# Designing a Nanobody Against the RNA-Binding Protein KhpA

The target is KhpA, a small bacterial RNA-binding protein of the KH-domain family. The binder is a nanobody, a single antibody domain that reaches its target mainly through three loops, CDR1, CDR2 and CDR3. Structures and binding outcomes alike are computed by a structure prediction model, not measured, so whether any of these designs really binds is unknown.

Target sequence: MGELVEIIAKALVDNPDEVEVNEIEGTQSVIIELKVAEEDMGKIIGKQGRIAKAIRTVVKAAAIKENKRVVVEIIQ

Starting nanobody: DVQLVESGGGSVQAGGSLRLSCAASGKTSSIYAMGWFRQAPGKEREGVAAGSKITGRTYYADSVKGRFTVSLDNAENTVYLQMNSLKPEDTALYYCAAEDPGGFIVLSEEFYDYWGQGTQVTVSS

Structure prediction before any mutation:
């Protein structure tokens, strides 16, 4: 799951080499920590949020398939 | 379904403080994040602050960093917004919002599934 988030983020940001993803898996939940270059932060959390929309779509589908709660959180 | 009820709005002088509260009721166990948005007259609604119910991480718009603090009480399903050093430009209708499926904690209103009716904050000079 984290691999998909990483692939999507790297495909869409200006600084793909600075994308880092860490997946923390629990029994009923998955936390995906996403770090991007400071310059790319606005593209993810901005009003047009194209990258965030793509990531949410994939995460929502995967959460249903695995019957787990999944959250993506941006870290610095 | 989830219902959100805001409280704590009102009128204050510039430099003053207010604390907004938002209580969630209904099917609250599915909520991953809660946050605050605001809409000033003639402007689009904008994100103010949000918090994760899973990790406790918080996120702020640049215009409010250092002045506003969002906090969550998971036991009460309540989110708070402590607003300090208020300015006339903070005058707006403040909405509570909550995110349900496949959480992605951002300040874009399209990711929030449930909304309150809003509470008015007016800051006079």
């Amino acid at each position: 799951m984290g691999e998909l988030v990483e692939i999507i983020a790297k495909a869409l940001v200006d600084n793909p080499d600075e994308v880092e993803v860490n997946e923390i898996e629990g029994t009923q939940s998955v936390i995906i920590e996403l770090k991007v270059a400071e310059e790319d932060m606005g593209k993810i959390i901005g009003k047009q949020g194209r990258i965030a929309k793509a990531i949410r779509t994939v995460v929502k589908a995967a959460a249903i398939k695995e019957n787990k709660r999944v959250v993506v959180e941006i870290i610095q | 379904d989830v219902q959100l009820v805001e409280s704590g709005g009102g009128s204050v002088q510039a430099g003053g403080s207010l604390r907004l509260s938002c209580a969630a009721s209904g099917k609250t166990s599915s909520i991953y994040a809660m946050g605050w948005f605001r809409q000033a007259p003639g402007k689009e609604r904008e994100g103010v602050a949000a918090g994760s119910k899973i990790t406790g991480r918080t996120y702020y718009a640049d215009s409010v960093k250092g002045r506003f603090t969002v906090s969550l009480d998971n036991a009460e399903n309540t989110v708070y917004l402590q607003m300090n050093s208020l300015k006339p430009e903070d005058t707006a209708l403040y909405y509570c919002a909550a995110e349900d499926p496949g959480g992605f904690i951002v300040l874009s209103e399209e990711f929030y599934d449930y909304w309150g009716q809003g509470t008015q904050v007016t800051v006079s000079s």

Residues are numbered sequentially along each chain as shown, not by an antibody scheme.

The site on the target combines a strand surface with neighboring helices. One strand offers R69 through I75, with I31 and E33 on the strand beside it. The helices add I44, I45, A52, K53, R56 and K60, and the loop at G46 and K47 lies between them. The surface is therefore greasy in the middle, acidic at E33 and E73, and basic at K47, K53, R56, K60 and R69.

Each variant below is compared with the reference, the best design so far. The first reference is the starting nanobody.

## 1. S52N and T55K

Both changes are in CDR2. In the reference, S52 hydrogen-bonds to the target's E73, while T55 bonds to E73 and also packs against I31 and E73. Predicted binding to the target after S52N and T55K: reduced, tentatively. The reference stays. The model settles on no reliable pose, so the new contacts can't be read. Lysine should suit acidic E73, so charge alone doesn't explain the drop.

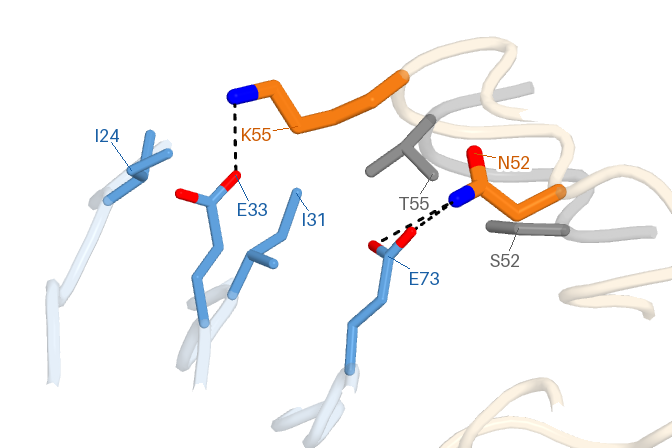
S52N and T55K near target residues I31, E33 and E73; the old side chain is gray, the new one orange and the target's residues blue. Here and below, any dashes link polar atoms that lie close in one sampled model; the discussion ignores those that don't recur across predictions.

## 2. Y32F, I105P and D113F

Y32 in CDR1 packs on the target's R69. In CDR3, I105 packs on E73 and D113 forms a salt bridge with R56. With Y32F, I105P and D113F, the binder is predicted to hold the target less firmly, and the reference is unchanged. No dependable pose emerges. D113F removes a negative charge that faces a basic residue, which may contribute, but the three changes can't be separated.

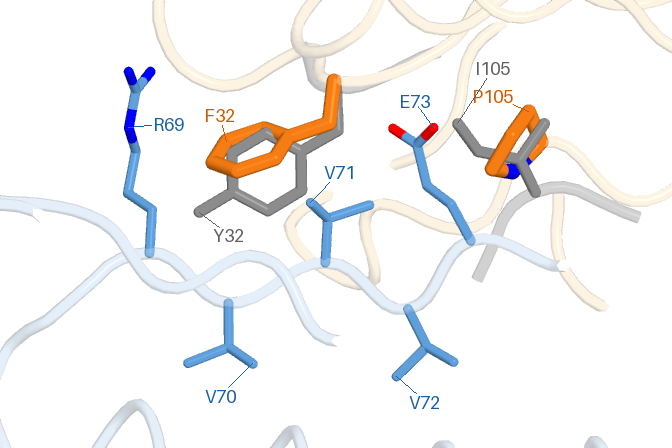
Y32F and I105P near target residues R69, V71 and E73, with the variant laid onto the earlier design's pose.

## 3. D113E

Here D113E is examined alone. It keeps the negative charge but lengthens the side chain that pairs with the target's R56. Predicted binding to the target is about unaffected by it, and the reference keeps D113. E113 makes no steady contact, and F104 stops packing on R56, while L107 now packs on I45. The gain at I45 may offset the losses at R56.

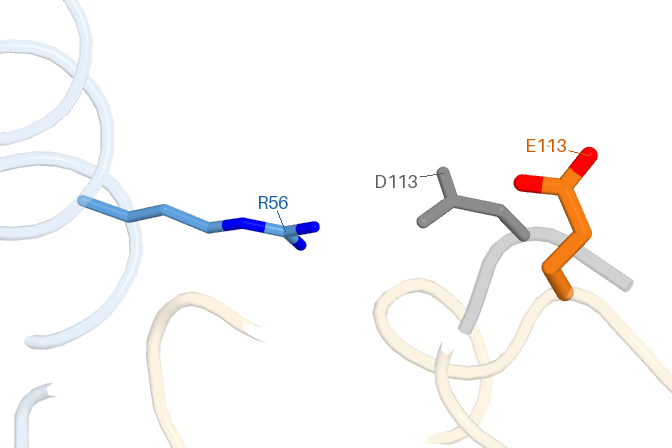
D113E near target residue R56.

## 4. G103N, F104Y and E110P

All three changes are in CDR3. G103 pairs backbone to backbone with the target's V72. F104 fills a greasy patch made by I44, A52, I55, V72 and I74, and also touches R56. E110 forms a salt bridge with K53. Predicted binding to the target after G103N, F104Y and E110P: reduced, tentatively. The reference stays, and the variant's pose is too uncertain to interpret. Proline can't replace glutamate's charge opposite K53, a plausible cost, though not one isolated here.

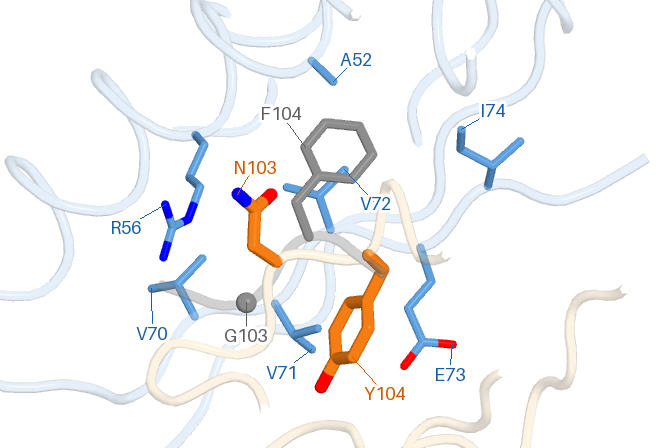
G103N and F104Y near target residues A52, R56, V72 and I74, with the variant laid onto the earlier design's pose.

## 5. I54P, R57H and G102R

In CDR2, I54 packs on the target's I31 and V71, while R57 forms salt bridges with E33 and E73 and packs on I75. G102, in CDR3, makes only slight contact with R56 and V70. With I54P, R57H and G102R, the binder is predicted to hold the target less firmly, so none of the three is kept. The model gives no trustworthy arrangement. Histidine is a weaker positive partner than arginine for two acids, which may be part of the cost.

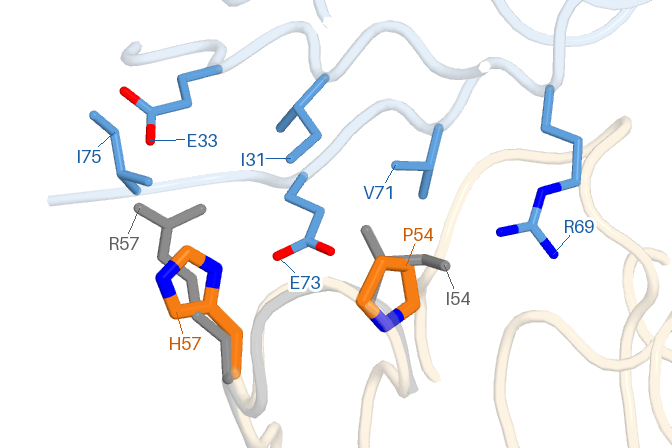
I54P and R57H near target residues I31, E33, E73 and I75, with the variant laid onto the earlier design's pose.

## 6. T55I and Y59F

Here T55I and Y59F are examined together. Both remove a hydroxyl group from CDR2. T55 bonds to the target's E73 and packs on I31, and the side chain of Y59 bonds to the backbone of I74. Predicted binding to the target is diminished by the pair, and the reference stays. The pose is unresolved, but losing two polar groups that make hydrogen bonds is a reasonable suspect.

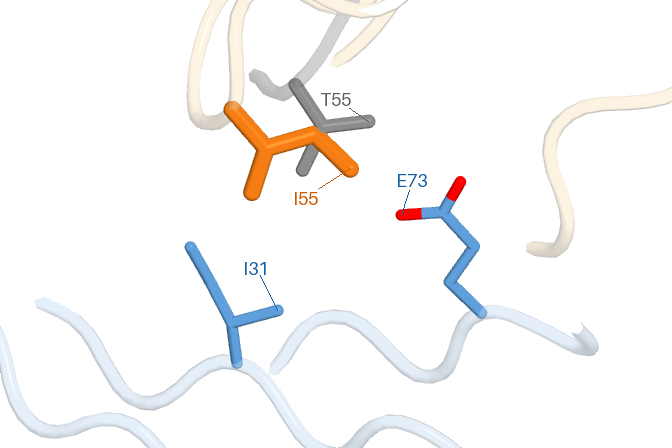
T55I near target residues I31 and E73.

## 7. F104I

This single change returns to F104, which packs on the target's I44, A52, I55, R56, V72 and I74. It swaps a large aromatic ring for a smaller, branched greasy side chain. Predicted binding to the target after F104I: improved, tentatively. The variant becomes the new reference. I104 still packs on A52, I55, V72 and I74, but no longer on I44 or R56. The smaller side chain probably suits this greasy patch better, even with fewer neighbors.

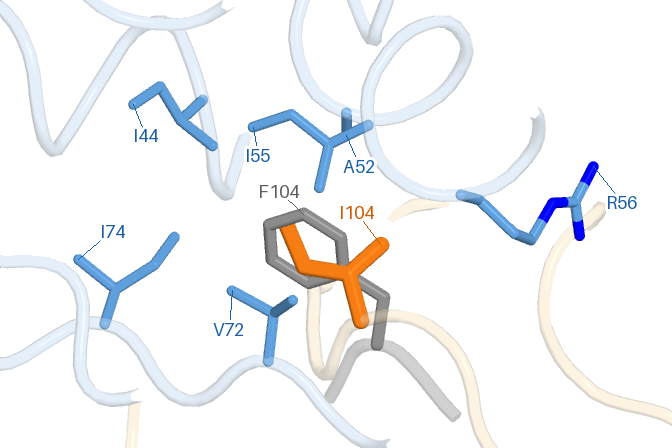
F104I near target residues A52, I55, V72 and I74.

## 8. L107Q

L107 sits in CDR3, where it packs on the target's I45 and pairs with it backbone to backbone. With L107Q, the binder is predicted to hold the target far less firmly, and the reference keeps leucine. The model no longer finds a convincing pose. Glutamine is about as long as leucine but polar, so the likely problem is a poor match to greasy I45.

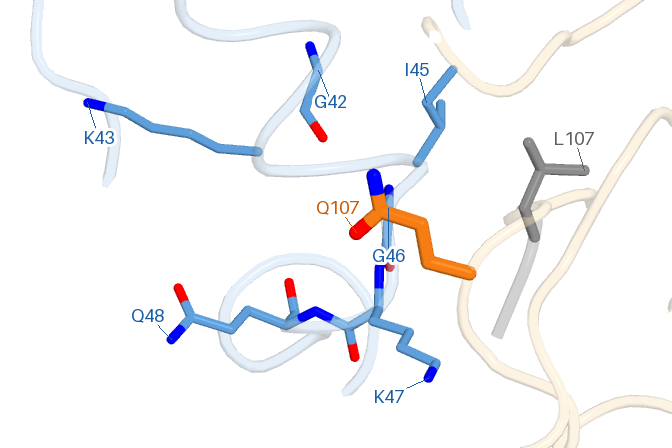
L107Q near target residues I45, G46 and K47, with the variant laid onto the earlier design's pose.

## 9. Y32F and P101G

Here Y32F and P101G are examined together. Y32 packs on the target's R69 and V71, while P101, in CDR3, only grazes K60. Predicted binding to the target is greatly diminished by the pair, so the reference stays. No confident interface remains to inspect. Replacing proline with glycine makes the backbone more flexible, which may unsettle CDR3, but Y32F changes at the same time.

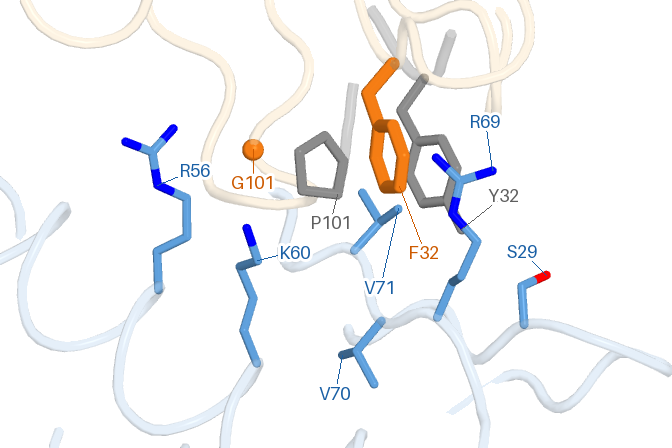
Y32F and P101G near target residues K60, R69 and V71.

## 10. I31L, P101G and E110D

I31, in CDR1, has no steady contact with the target. P101 again only grazes K60, and E110 holds K53 through a salt bridge. Predicted binding to the target after I31L, P101G and E110D: reduced, tentatively. The reference is unchanged. The pose can't be trusted, so the fate of the K53 salt bridge is unknown. Aspartate keeps the charge on a shorter side chain, which makes a loss of charge an unlikely cause.

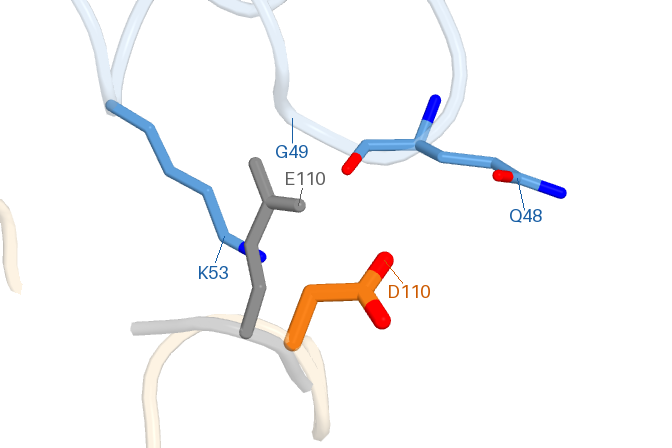
E110D near target residues G49 and K53.

## 11. I31L and P101G

This variant repeats two of those changes and leaves E110 alone. As before, I31 lacks a steady target contact and P101 lies loosely against K60. With I31L and P101G, the binder is predicted to hold the target less firmly, and the reference stays. The contacts are again unclear. The drop without E110D shows that E110D isn't needed for a loss, and a looser loop at G101 remains a possible reason.

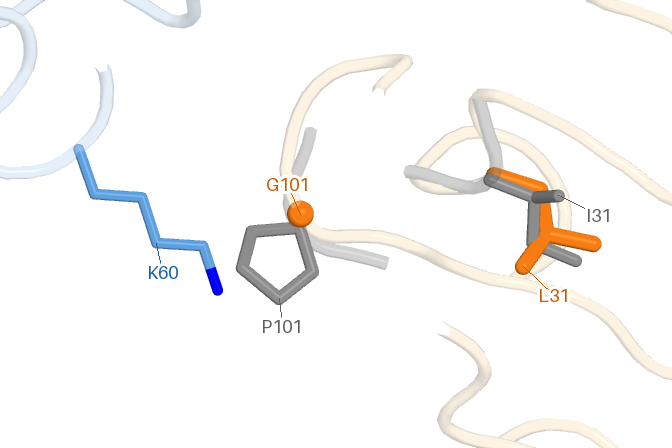
I31L and P101G near target residue K60, with the variant laid onto the earlier design's pose.

## 12. I31L and Y32F

Here I31L and Y32F are examined together, with P101 left in place. I31 has no steady contact, and Y32 packs on the target's R69 and V71. Predicted binding to the target is about unaffected by the pair, and neither change is carried forward. L31 just grazes R69, while F32 keeps V71 but loses R69. Phenylalanine is still greasy and aromatic, which probably preserves the contact with V71.

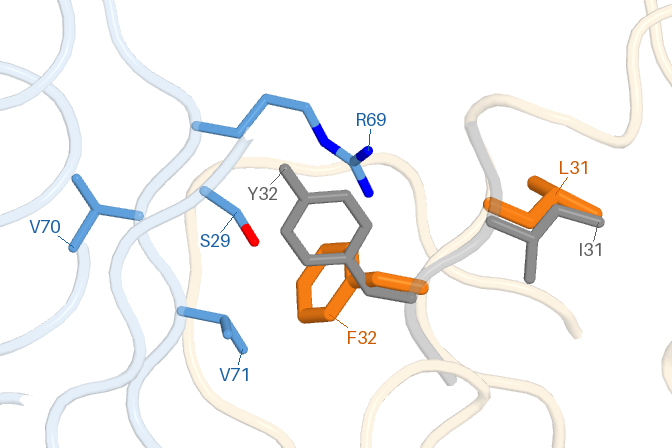
I31L and Y32F near target residues R69 and V71.

## 13. S30A, Y32I and V106T

S30 and Y32 are in CDR1. S30 lightly touches the target's R69, and Y32 packs on R69 and V71. V106, in CDR3, packs on I45. Predicted binding to the target after S30A, Y32I and V106T: improved, tentatively. All three changes enter the new reference. I32 keeps V71 but gives up R69, while T106 still packs on I45. Elsewhere, P101 now packs on R69 and S108 on K47. These added contacts may help, but no single change can take the credit.

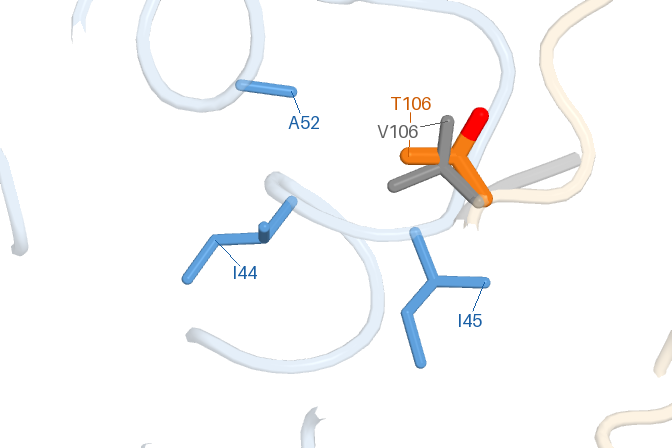
V106T near target residues I44, I45 and A52.

## 14. I54L, R57K and Y59G

All three changes are in CDR2. I54 packs on the target's I31 and V71, and R57 pairs with E33 and E73. Y59 packs on M41, I45 and I74, and its side chain bonds to the backbone of I74. With I54L, R57K and Y59G, the binder is predicted to hold the target far less firmly, and the reference stays. No pose is reliable. Leucine stays greasy and lysine stays positive, so the loss of tyrosine's whole side chain is the likeliest cause, though it isn't isolated.

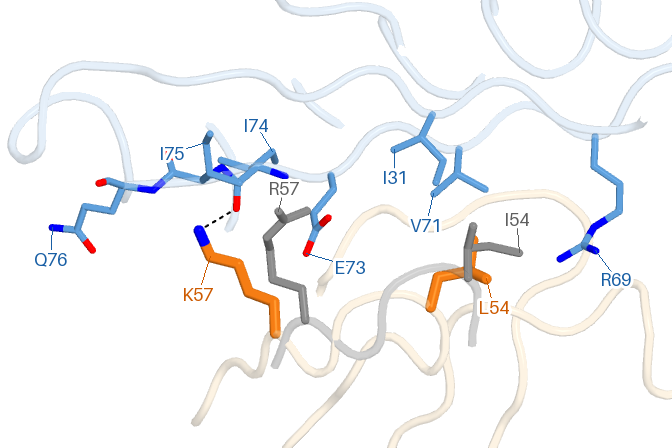
I54L and R57K near target residues I31, V71, E73 and I75.

## 15. A30S, P101R and E110D

Here A30S, P101R and E110D are examined together. A30 lightly touches the target's R69. P101 packs on R69 and makes a backbone hydrogen bond to K60, while E110 pairs with K53. Predicted binding to the target is enhanced by the set, which forms the new reference and restores the original S30. R101 packs on I64 and pairs backbone to backbone with V70, but D110 has no steady contact. I32 and I54 gain R69, while Y59 loses I45. With contacts both won and lost, the interface doesn't clearly explain the gain.

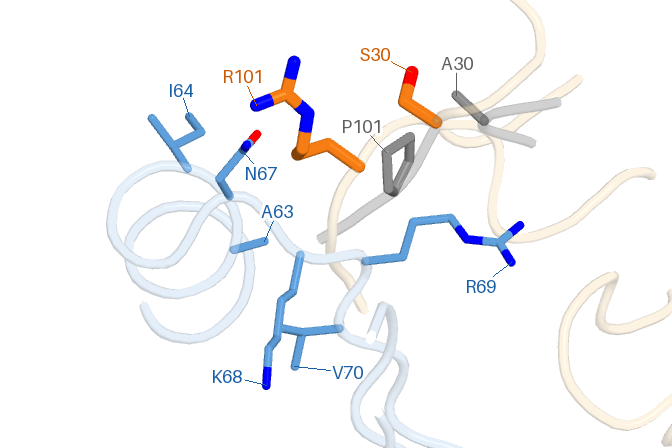
A30S and P101R near target residues I64, R69 and V70.

## 16. I31L and G103K

I31 makes a backbone hydrogen bond to the target's R69. G103 pairs backbone to backbone with V70 and V72. Predicted binding to the target after I31L and G103K: improved, tentatively. Both changes join the new reference. L31 only grazes R69. K103 keeps the pairing with V72, loses V70, and packs on R56, V59 and K60. D110 packs on K53 again, and Y59 on I45, though I54 loses V71. Lysine's long carbon chain may provide the new packing, since its charge is a poor match for R56 and K60.

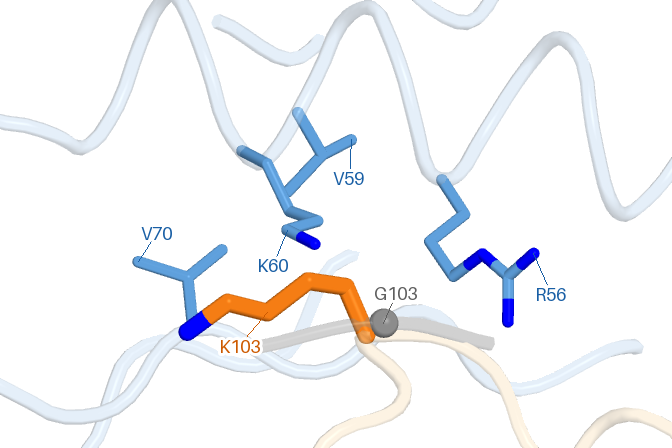
G103K near target residues R56, V59 and K60.

## 17. I32F, E99Q and I105L

I32 packs on the target's V71, and E99, in CDR3, has no steady contact. I105 packs on V71 and E73 and pairs backbone to backbone with V72. With I32F, E99Q and I105L, the binder is predicted to hold the target far less firmly, so the reference stays. The pose is lost to uncertainty. I105L is still greasy but has a different shape, which may matter in a close contact, although the trio hides each change's share.

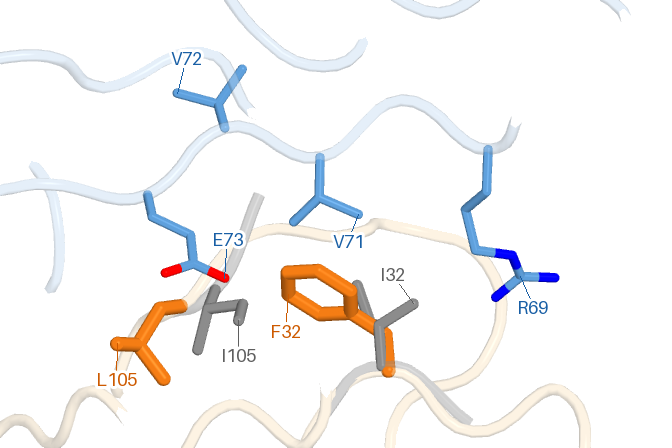
I32F and I105L near target residues V71, V72 and E73, with the variant laid onto the earlier design's pose.

## 18. I32F, R101G and K103G

Here I32F, R101G and K103G are examined together. I32 packs on the target's V71, R101 has no steady contact, and K103 packs on R56, V59 and K60 while pairing with V72 through the backbone. Predicted binding to the target is greatly diminished by the set, and the reference is unchanged. No usable pose results. Two new glycines remove side chains and add flexibility beside G102, a plausible reason for the loss.

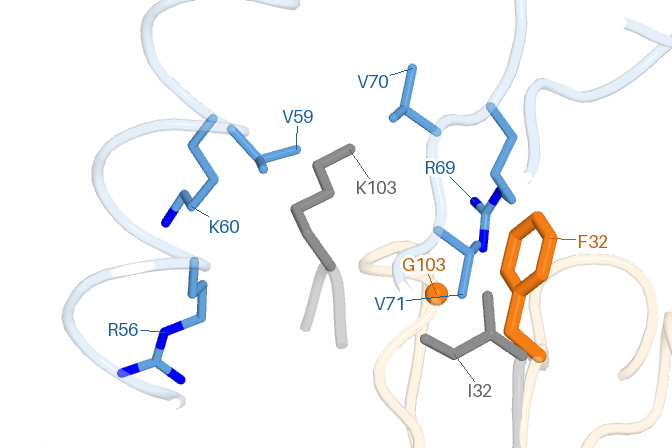
I32F and K103G near target residues R56, V59, K60 and V71, with the variant laid onto the earlier design's pose.

## 19. G102S

G102 sits in CDR3 and only brushes the target's R56. This single change adds a small polar side chain. Predicted binding to the target after G102S: greatly reduced, tentatively. The reference keeps glycine. S102 does gain a hydrogen bond to the backbone of V70, so the contacts don't explain the loss. Glycine's small size or flexibility may matter more here than an extra bond.

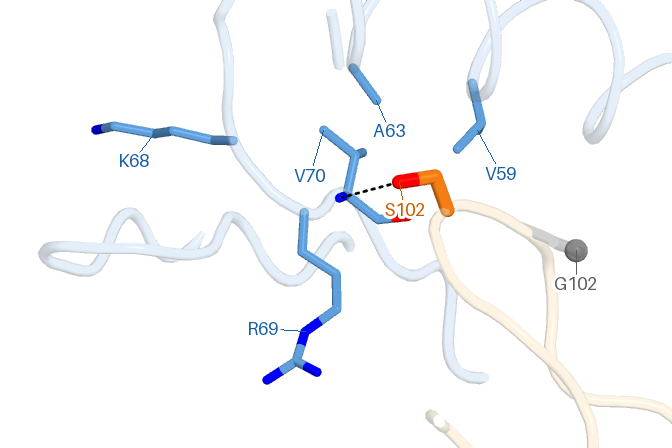
G102S near target residues V59, R69 and V70, with the old binder laid onto the new pose.

## The best design

The best design is the reference formed by I31L and G103K. Relative to the start, it carries I31L, Y32I, P101R, G103K, F104I, V106T and E110D, and its predicted binding is far better.

Final nanobody: DVQLVESGGGSVQAGGSLRLSCAASGKTSSLIAMGWFRQAPGKEREGVAAGSKITGRTYYADSVKGRFTVSLDNAENTVYLQMNSLKPEDTALYYCAAEDRGKIITLSEDFYDYWGQGTQVTVSS

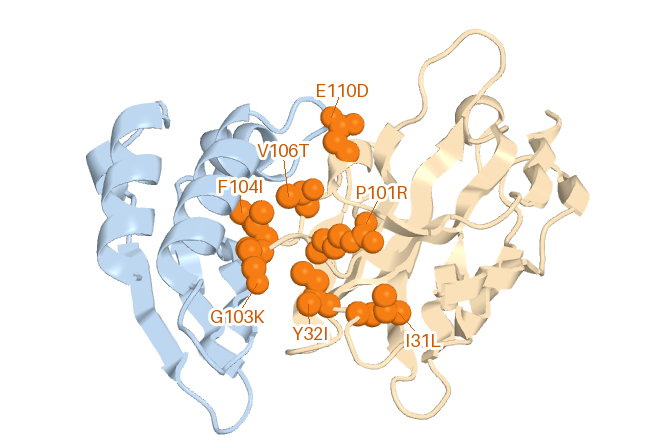
The whole final complex, with the target pale blue, the binder pale orange and the side chains that differ from the start shown as orange spheres.

## What this target wants from a binder

The predictions favor a CDR2 that meets the acidic strand surface with a precise mix of side chains. S52 and T55 bond to E73, R57 pairs with E33 and E73, I54 packs on I31, and Y59 combines greasy packing with a bond to the backbone of I74. Every variant that alters these positions loses predicted binding, but always through combined changes, so the cost of each is uncertain.

In CDR3, the clearest lessons come from single changes. Position 104 favors isoleucine over phenylalanine against A52, I55, V72 and I74. Position 107 favors greasy leucine against I45, and polar glutamine is best avoided. Position 102 favors glycine, and even serine is costly. I105 also looks worth keeping, though proline and leucine were tried there only alongside other changes.

Charge matters around the edges. An acid at position 110 suits K53: both glutamate and aspartate appear in strong designs, while proline appears only in a weaker combination. At 113, aspartate and glutamate perform about equally. Lysine at 103 can pack along R56, V59 and K60, but its gain arrived together with I31L.

CDR1 is more forgiving. Tyrosine, phenylalanine and isoleucine at position 32 can all pack on V71, and the best design uses isoleucine. Glycine at 101 is best avoided, since every variant containing it is predicted to bind less well, though never as a lone change. Overall, the predictions favor greasy side chains at the center, charges matched to the acids and bases around it, and a CDR3 that keeps G102 without adding glycine at 101.